# Nanobody mutations against a bacterial cupin domain protein

The nanobody covers a patch of β-strands and adjoining loops on a bacterial cupin domain protein, including the end of the target's chain. The surface mixes nonpolar side chains with histidines and charged groups. All structures and binding effects described here are inferred by computation, not observed in experiments.

Target sequence: MIIDFNQIEEVRIDGFKGGRGELLTRNFVDACNKIMYSILKPGASSGFHTHVCNSEIIYIVSGIATFHYDDHVETATAGQVHYCPMGHSHYMENDTTENLVYFAVVPEHH

Starting nanobody (VHH): QVQLVESGGGLVQAGGSLRLSCAASGRTFSIKAMAWFRRAPGKEREFVAAIRWEGGSTYYTDSVKGRFTISRDHAKNTVSLQMNSLRPEDTAVYYCAALVENPAYGDDYLSWGQGTRVTVSA

Modelled complex:
């Protein structure tokens, strides 16, 4: 199957997972995966959260992401992937003046 | 909101056993999974075990496989952790966590208990 994000309604979320600012997201969700194309606005962040029975894979399309991953801080730019395995915690932050555009998958571990 | 209360912690000798329990209240129909984490003195919180609320699939960190068993009771909205063959290295505060479905915009979140202390003496 082909997922065309242009056919999916964009949803605006303030304070995604307890973070700050605005996330624009287009999601395809089934029993196995949440598949997302998202824009994290300048100065926005997700909230710190822990993956249980799933993980998260975030590919950066454009912009600079700052990840707080467990007790570390790391950055990713276009073409790079941040991977949060099951049992680990993270949040993502856009500390820049430009949009952060990313593709993400949350696979469920059955 | 989901509220979690742990119990069953205490002092036990190495090689002994304890059973931890965690009771969930509030919007419990939204629970997708429950888990145990632990924090040893001077260390970060680490994953111990998880169980899916439907289907009952279980996951364990390597250091507890074969010694710990996670189980659930739907009628009581509880998760339990049977801890056998305990070692001094298992000494920690044990935290219950519930993965709760977010009905708005599809993102799940964790609710945490206050923790219960387990001390394993040599």
């Amino acid at each position: 199957m082909i997922i065309d994000f242009n056919q999916i309604e964009e949803v605006r979320i303030d304070g995604f997972k307890g973070g700050r600012g605005e996330l624009l997201t287009r999601n395809f969700v089934d029993a196995c995966n949440k598949i997302m194309y998202s824009i994290l606005k300048p100065g926005a962040s997700s909230g710190f959260h822990t993956h249980v029975c799933n993980s998260e894979i975030i590919y950066i399309v454009s912009g600079i992401a700052t990840f707080h991953y467990d007790d570390h801080v790391e950055t990713a730019t276009a073409g790079q992937v941040h991977y949060c395995p099951m049992g680990h915690s993270h949040y993502m932050e856009n500390d820049t003046t430009e949009n952060l555009v990313y593709f993400a998958v949350v696979p469920e571990h059955h | 909101q989901v509220q979690l209360v742990e119990s069953g912690g205490g002092l036990v000798q190495a090689g002994g056993s304890l059973r931890l329990s965690c009771a969930a209240s509030g919007r419990t129909f939204s629970i997708k999974a429950m888990a145990w984490f632990r924090r040893a003195p001077g260390k970060e919180r680490e994953f111990v075990a998880a169980i899916r609320w439907e289907g009952g699939s279980t996951y364990y960190t390597d250091s507890v496989k074969g010694r710990f068993t996670i189980s659930r009771d739907h009628a009581k909205n509880t998760v339990s952790l049977q801890m056998n063959s305990l070692r001094p290295e298992d000494t920690a505060v044990y935290y219950c966590a519930a993965l709760v479905e977010n009905p708005a915009y599809g993102d799940d979140y964790l609710s945490w208990g206050q923790g219960t202390r387990v001390t394993v003496s040599a």

Residues are numbered sequentially along each chain, not by an antibody scheme. Each variant mutates the incumbent, the best binder so far. The first incumbent is the starting design, which has no reliably modelled position on the target.

## Tyrosine 59 to valine, aspartate 107 to leucine, aspartate 108 to asparagine

In the incumbent, these mutations seem unfavorable to predicted binding. They remove an aromatic ring from CDR2 and two negative charges from CDR3, but neither design docks reliably, so contacts cannot explain the decline.

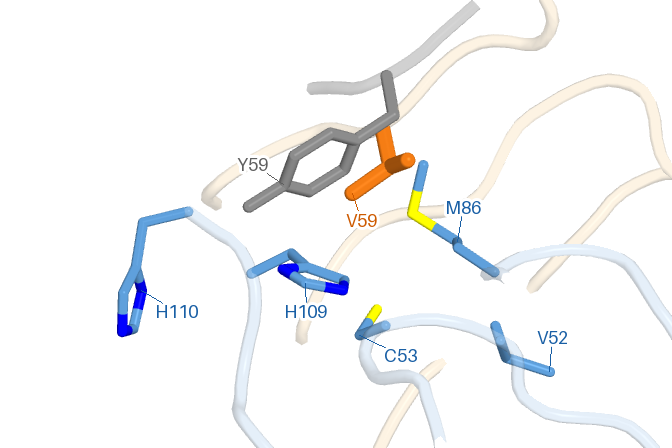
Tyrosine 59 to valine near target Cys53, Met86 and His110, with the old side chain gray, the new one orange and target residues blue. The close-ups each come from a single predicted structure, whose polar contacts are dashed; a bond that most other predictions lack is treated as absent in the text.

## Tyrosine 59 to lysine, leucine 110 to threonine

With this pair in the sequence, affinity is expected to be about unchanged, and the incumbent stays. The variant does adopt a defined pose. Its Lys59 in CDR2 lies against target Met86, His109 and His110 and hydrogen-bonds to the His110 backbone, while its Thr110 in CDR3 grazes target Thr50 and Val52.

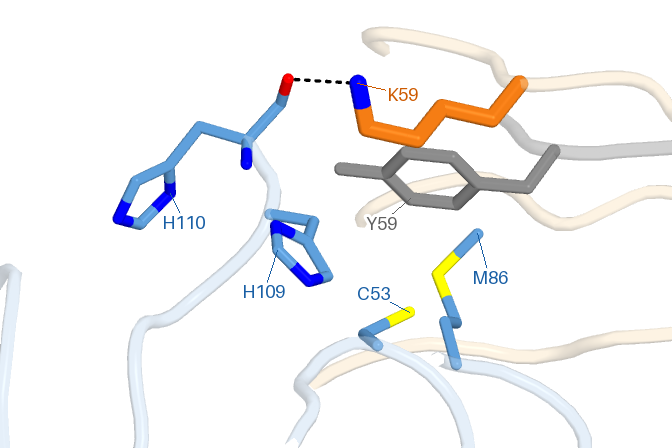
Tyrosine 59 to lysine, with target Met86, His109 and His110.

## Alanine 50 to serine, arginine 52 to glycine, leucine 99 to isoleucine

In this variant, the modelled interaction is weakened. CDR2 gains a hydroxyl and loses a long cationic side chain, while the CDR3 mutation shifts a branch point. No dependable pose shows which matters.

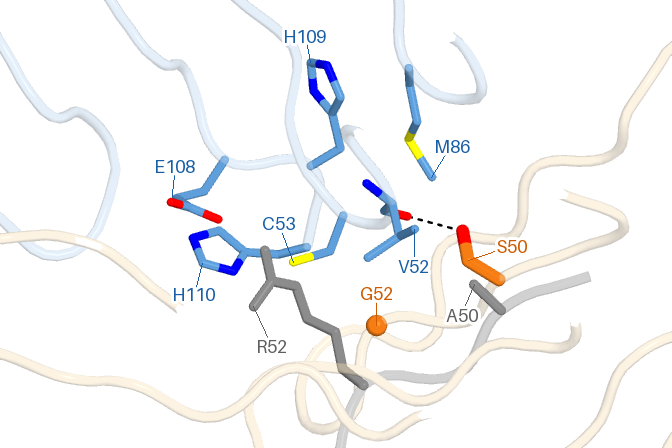
Arginine 52 to glycine and alanine 50 to serine, with target Cys53, Glu108 and His110.

## Arginine 52 to lysine, aspartate 107 to alanine

Against the incumbent, this pair is computed to be roughly equivalent and is not kept. Lysine preserves the positive charge in CDR2 and alanine removes a negative one from CDR3, but their contacts are unresolved.

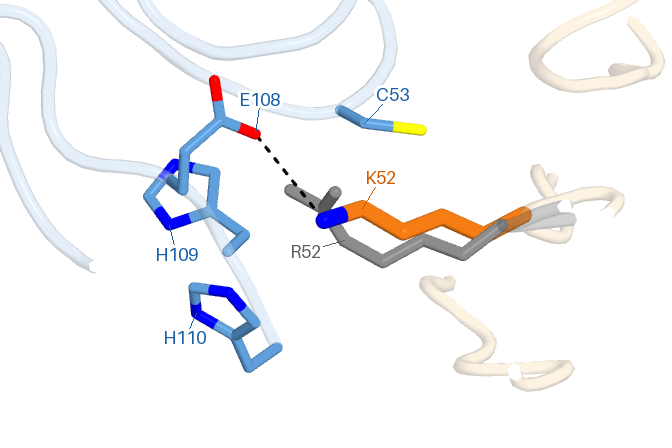
Arginine 52 to lysine, with target Cys53, Glu108 and His110.

## Arginine 52 to phenylalanine, leucine 110 to isoleucine

With these mutations, the binder ends up with worse predicted binding. Trading a CDR2 charge for an aromatic ring is more drastic than the isomer swap in CDR3, though no reliable structure assigns the blame.

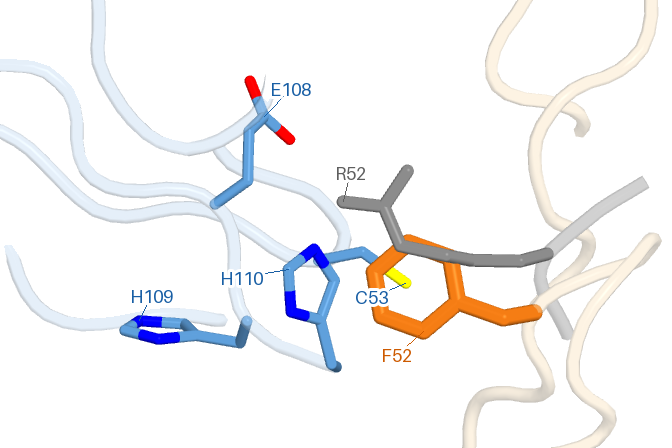
Arginine 52 to phenylalanine, near target Glu108, His109 and His110.

## Alanine 50 to asparagine, serine 57 to leucine, tyrosine 105 to leucine

This set seems inconsequential for predicted binding and is not carried forward. Two CDR2 side chains grow and a CDR3 aromatic becomes aliphatic, yet the binder's placement stays uncertain.

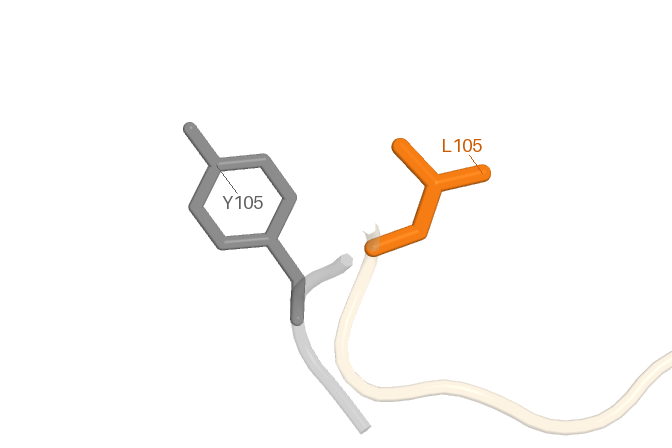
Tyrosine 105 to leucine, with the old binder laid onto the new pose and no target residue near enough to draw.

## Alanine 35 to tyrosine, tyrosine 59 to threonine, leucine 99 to methionine

Once these mutations are in, affinity is expected to be lower. They add bulk to CDR1, remove a ring from CDR2 and put a more flexible side chain in CDR3. Without trustworthy contacts, the cause remains open.

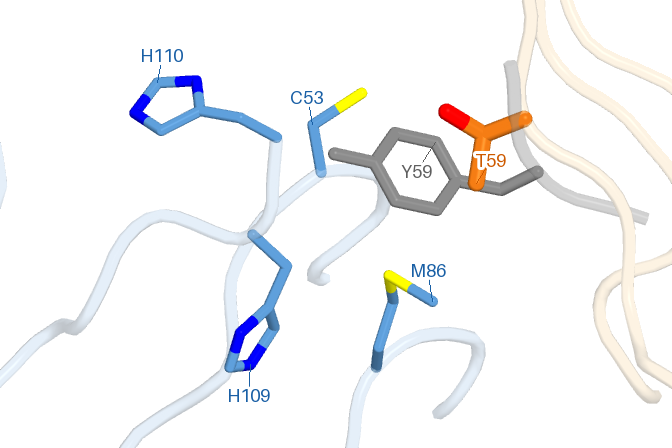
Tyrosine 59 to threonine, with target Cys53, Met86 and His110.

## Arginine 52 to proline, aspartate 107 to threonine

In this variant, the computed interaction is weakened. Both mutations remove a charge, and proline may also strain the CDR2 backbone, but there is no settled pose to check this against.

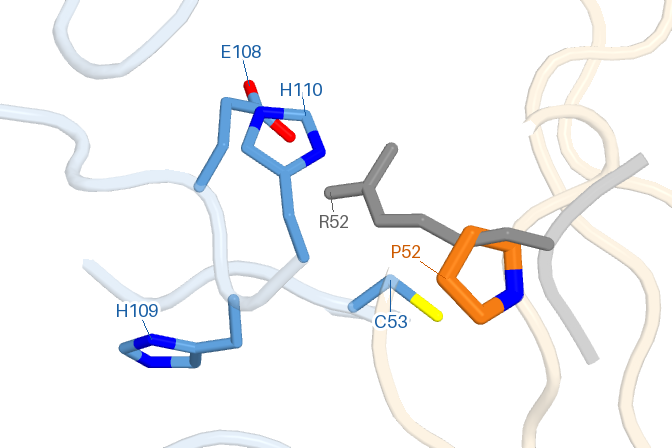
Arginine 52 to proline, with target Cys53, Glu108 and His110.

## Glutamate 101 to arginine, tyrosine 105 to leucine, leucine 110 to valine

Against the incumbent, predicted binding is far stronger, and this CDR3 variant becomes the new incumbent. The previously unplaced binder now sits in a defined position. Its Leu105 rests on target Val11 and Ile13, and its Val110 on target Val52, while its Arg101 finds no consistent partner.

Aliphatic side chains plausibly suit these spots by shielding nonpolar surface from water. Still, no single mutation can take the credit, and Leu105 brings no net gain in the earlier combination with Asn50 and Leu57.

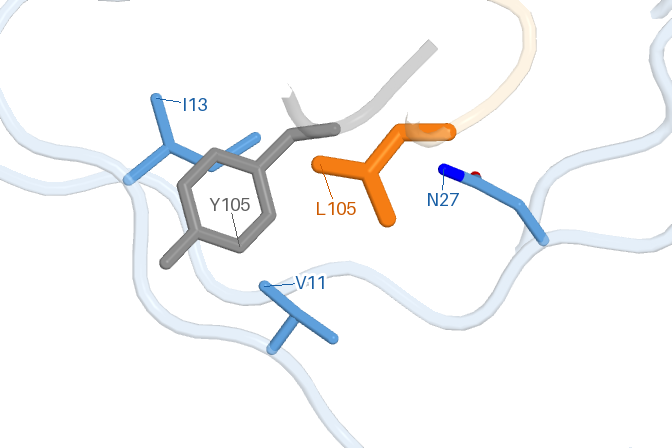
Tyrosine 105 to leucine, with target Val11, Ile13 and Asn27.

## Arginine 52 to glutamate, leucine 99 to histidine

As for this pair, the binder is predicted to bind far worse. The incumbent's Arg52 forms a salt bridge with target Glu108 and lies against target Cys53 and His110, and its Leu99 meets target Val52. The variant no longer docks reliably. Glutamate probably repels target Glu108, and polar histidine may be a poor neighbor for valine.

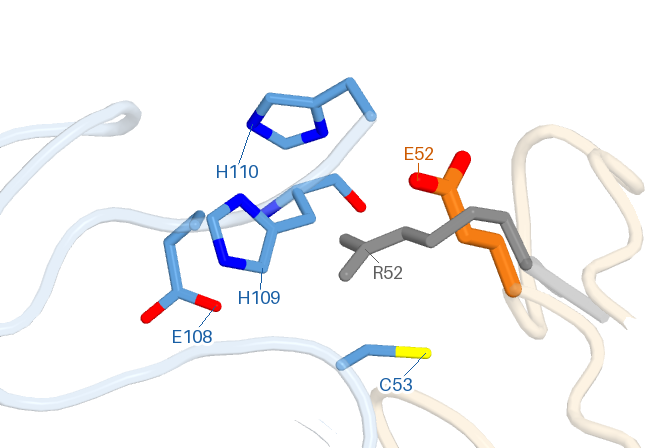
Arginine 52 to glutamate, with target Cys53, Glu108 and His110.

## Alanine 33 to leucine, tyrosine 59 to histidine, aspartate 108 to arginine

These mutations seem highly unfavorable to predicted binding, and the pose becomes uncertain. The incumbent's Ala33 in CDR1 touches target Cys53, where leucine may not fit. Its Tyr59 contacts target Cys53, Met86 and His109 and hydrogen-bonds to the backbone of target His109 and His110, which the shorter histidine may not reach.

Binder Asp108 sits near the like-charged target Glu108, so reversing its charge looks attractive, but any benefit is hidden in this combination.

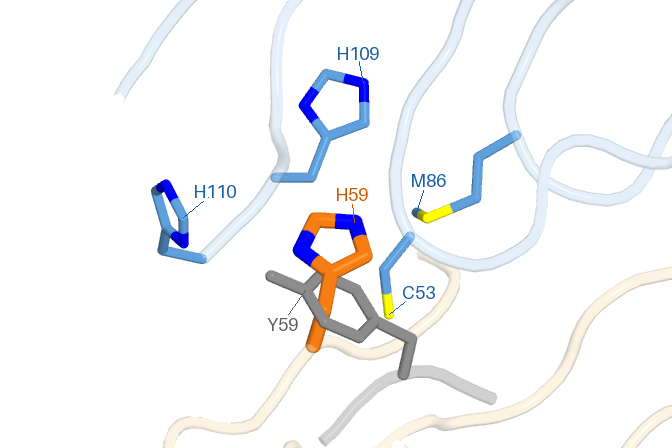
Tyrosine 59 to histidine, with target Met86, His109 and His110.

## Serine 57 to asparagine, leucine 99 to methionine

Once this pair is in the sequence, affinity is expected to be higher, and both mutations join the incumbent. Where the binder's Ser57 only brushes target His110, Asn57 rests against it and hydrogen-bonds to its backbone. The binder's Met99 keeps leucine's contact with target Val52 and extends to Cys53, Asn54 and Glu108, perhaps because an unbranched chain follows the surface more closely.

Elsewhere, binder Arg52 gains a hydrogen bond to the target's His109 backbone. Binder Tyr59 stops packing against that histidine, and binder Asp107 loses its salt bridge with target Lys17. Either mutation could drive the gain, and Met99 also occurs in an earlier unfavorable combination, so context may matter.

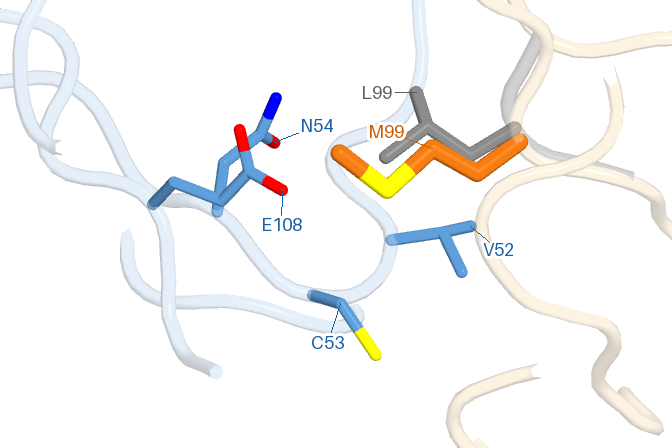
Leucine 99 to methionine, with target Val52, Cys53, Asn54 and Glu108.

## Lysine 32 to histidine, tyrosine 59 to serine, aspartate 107 to tyrosine

In this variant, the modelled interaction is greatly weakened, and no dependable pose remains. The mutations remove the charges behind the salt bridges from binder Lys32 in CDR1 to target Glu108 and from binder Asp107 to target Lys34. Serine is also probably too small to replace the tyrosine ring against target Cys53 and Met86. Any of these losses could contribute.

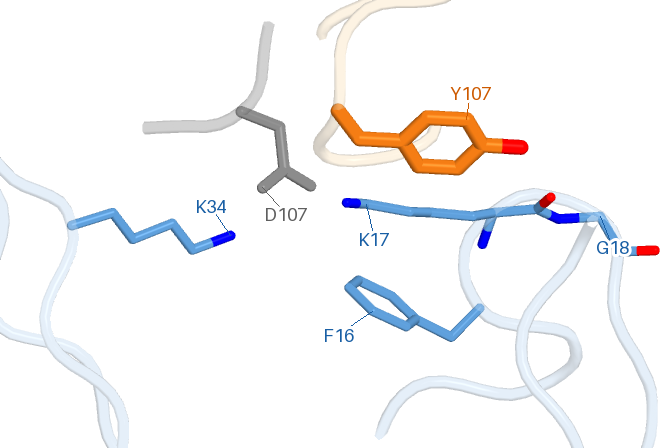
Aspartate 107 to tyrosine, with target Phe16, Lys17 and Lys34.

## Arginine 52 to asparagine, methionine 99 to tyrosine

Compared with the incumbent, computed binding is far weaker. Binder Asn52 still engages target His109 and His110 but lacks arginine's contact with target Cys53 and its salt bridge to Glu108. Binder Tyr99 touches only target Val52, and binder Tyr59 loses its hydrogen bond to the target's His110 backbone. The retreat from target Cys53 and Glu108 at both mutated positions is a likely cause.

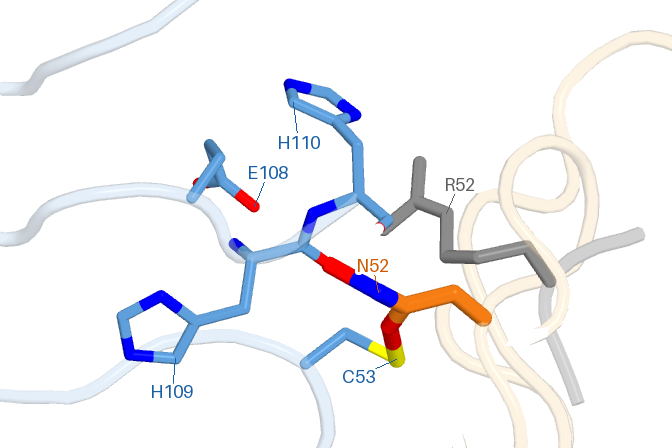
Arginine 52 to asparagine, with target Glu108, His109 and His110.

## Arginine 52 to histidine, asparagine 57 to glutamine, glycine 106 to glutamine

With this set, the binder ends up with worse predicted binding. Its His52 offers target Glu108 a hydrogen bond in place of a salt bridge. Both His52 and Gln57 touch target His110, but neither keeps its predecessor's hydrogen bond to the target backbone.

In CDR3, Gln106 settles against target Val29, which glycine only skims, and Asp107 regains its salt bridge with target Lys17. These gains apparently do not offset the CDR2 losses.

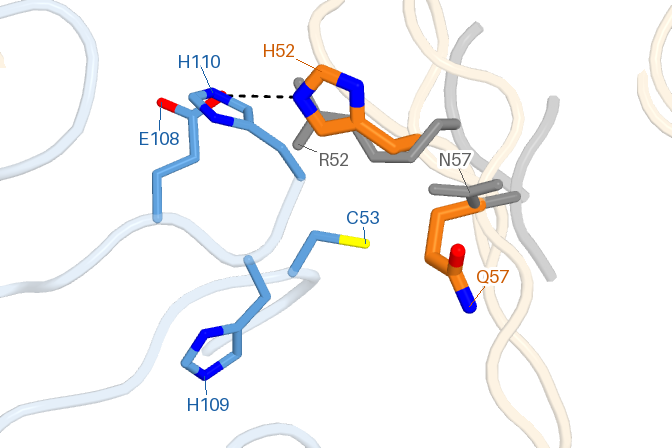
Arginine 52 to histidine and asparagine 57 to glutamine, with target Glu108, His109 and His110.

## Alanine 50 to tyrosine, arginine 52 to asparagine, aspartate 108 to glutamine

Placed in the incumbent, these mutations seem strongly unfavorable to modelled binding, and the binder cannot be positioned reliably. Its Ala50 lightly touches target Cys53, so tyrosine may crowd that spot. Asparagine cannot form arginine's salt bridge with target Glu108, and neutralizing the binder's Asp108 does not rescue the combination.

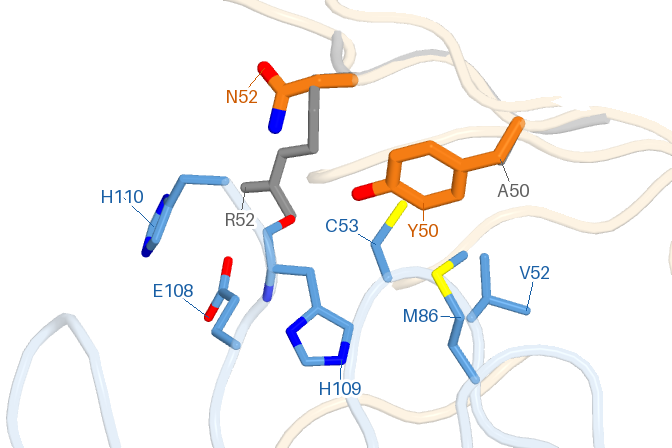
Arginine 52 to asparagine and alanine 50 to tyrosine, laid onto the earlier design's pose, with target Cys53, Met86 and Glu108.

## Methionine 99 to tryptophan, leucine 105 to arginine

With this pair in place, affinity is expected to be far lower. Binder Trp99 reaches the same target residues as methionine, but binder Arg105 gives up leucine's contact with target Ile13 and finds no stable replacement. Binder Arg52 also loses its hold on target His109 and His110. A charge probably suits the nonpolar Ile13 poorly, and the bulky indole may disturb CDR2.

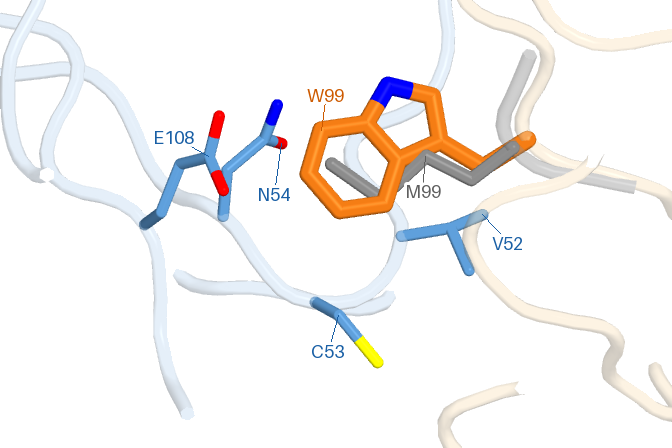
Methionine 99 to tryptophan, with target Val52, Cys53, Asn54 and Glu108.

## The final design and what the target favors

The best design carries serine 57 to asparagine, leucine 99 to methionine, glutamate 101 to arginine, tyrosine 105 to leucine and leucine 110 to valine. It is predicted to bind far better than the start, through a confidently modelled interface.

Final sequence: QVQLVESGGGLVQAGGSLRLSCAASGRTFSIKAMAWFRRAPGKEREFVAAIRWEGGNTYYTDSVKGRFTISRDHAKNTVSLQMNSLRPEDTAVYYCAAMVRNPALGDDYVSWGQGTRVTVSA

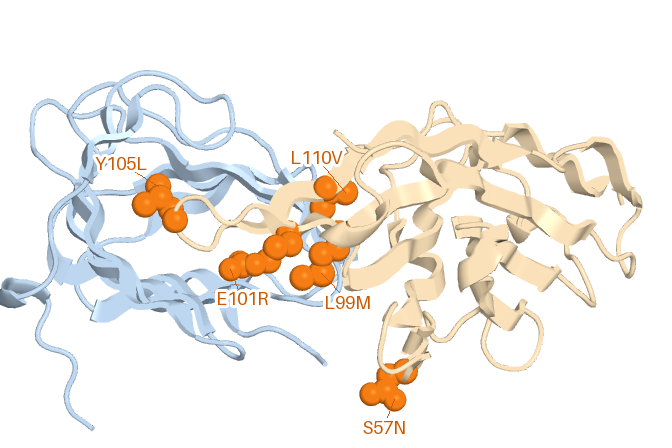
The final complex, with the target pale blue, the binder pale orange and side chains that differ from the start as orange spheres.

Every variant combines mutations, so preferences at single positions are inferences. In CDR3, the predictions favor medium-sized nonpolar side chains: Met99 across target Val52 to Asn54, Leu105 on target Ile13 and Val110 on target Val52. The binder's framework aromatics Phe37, Phe47 and Trp112 together cover target Thr50, Val52, Met86 and Gly87.

The predictions also favor complementary charges, with binder Lys32 and Arg52 facing target Glu108 and binder Asp107 facing target Lys34. The backbone at the end of the target's chain calls for hydrogen-bonding side chains of suitable reach, supplied by binder Arg52, Asn57 and Tyr59.

On the binder, they disfavor combinations that remove the positive charge at 52, replace Tyr59 with a shorter residue, enlarge Ala33, put a ring at 50 or 99, or place arginine at 105.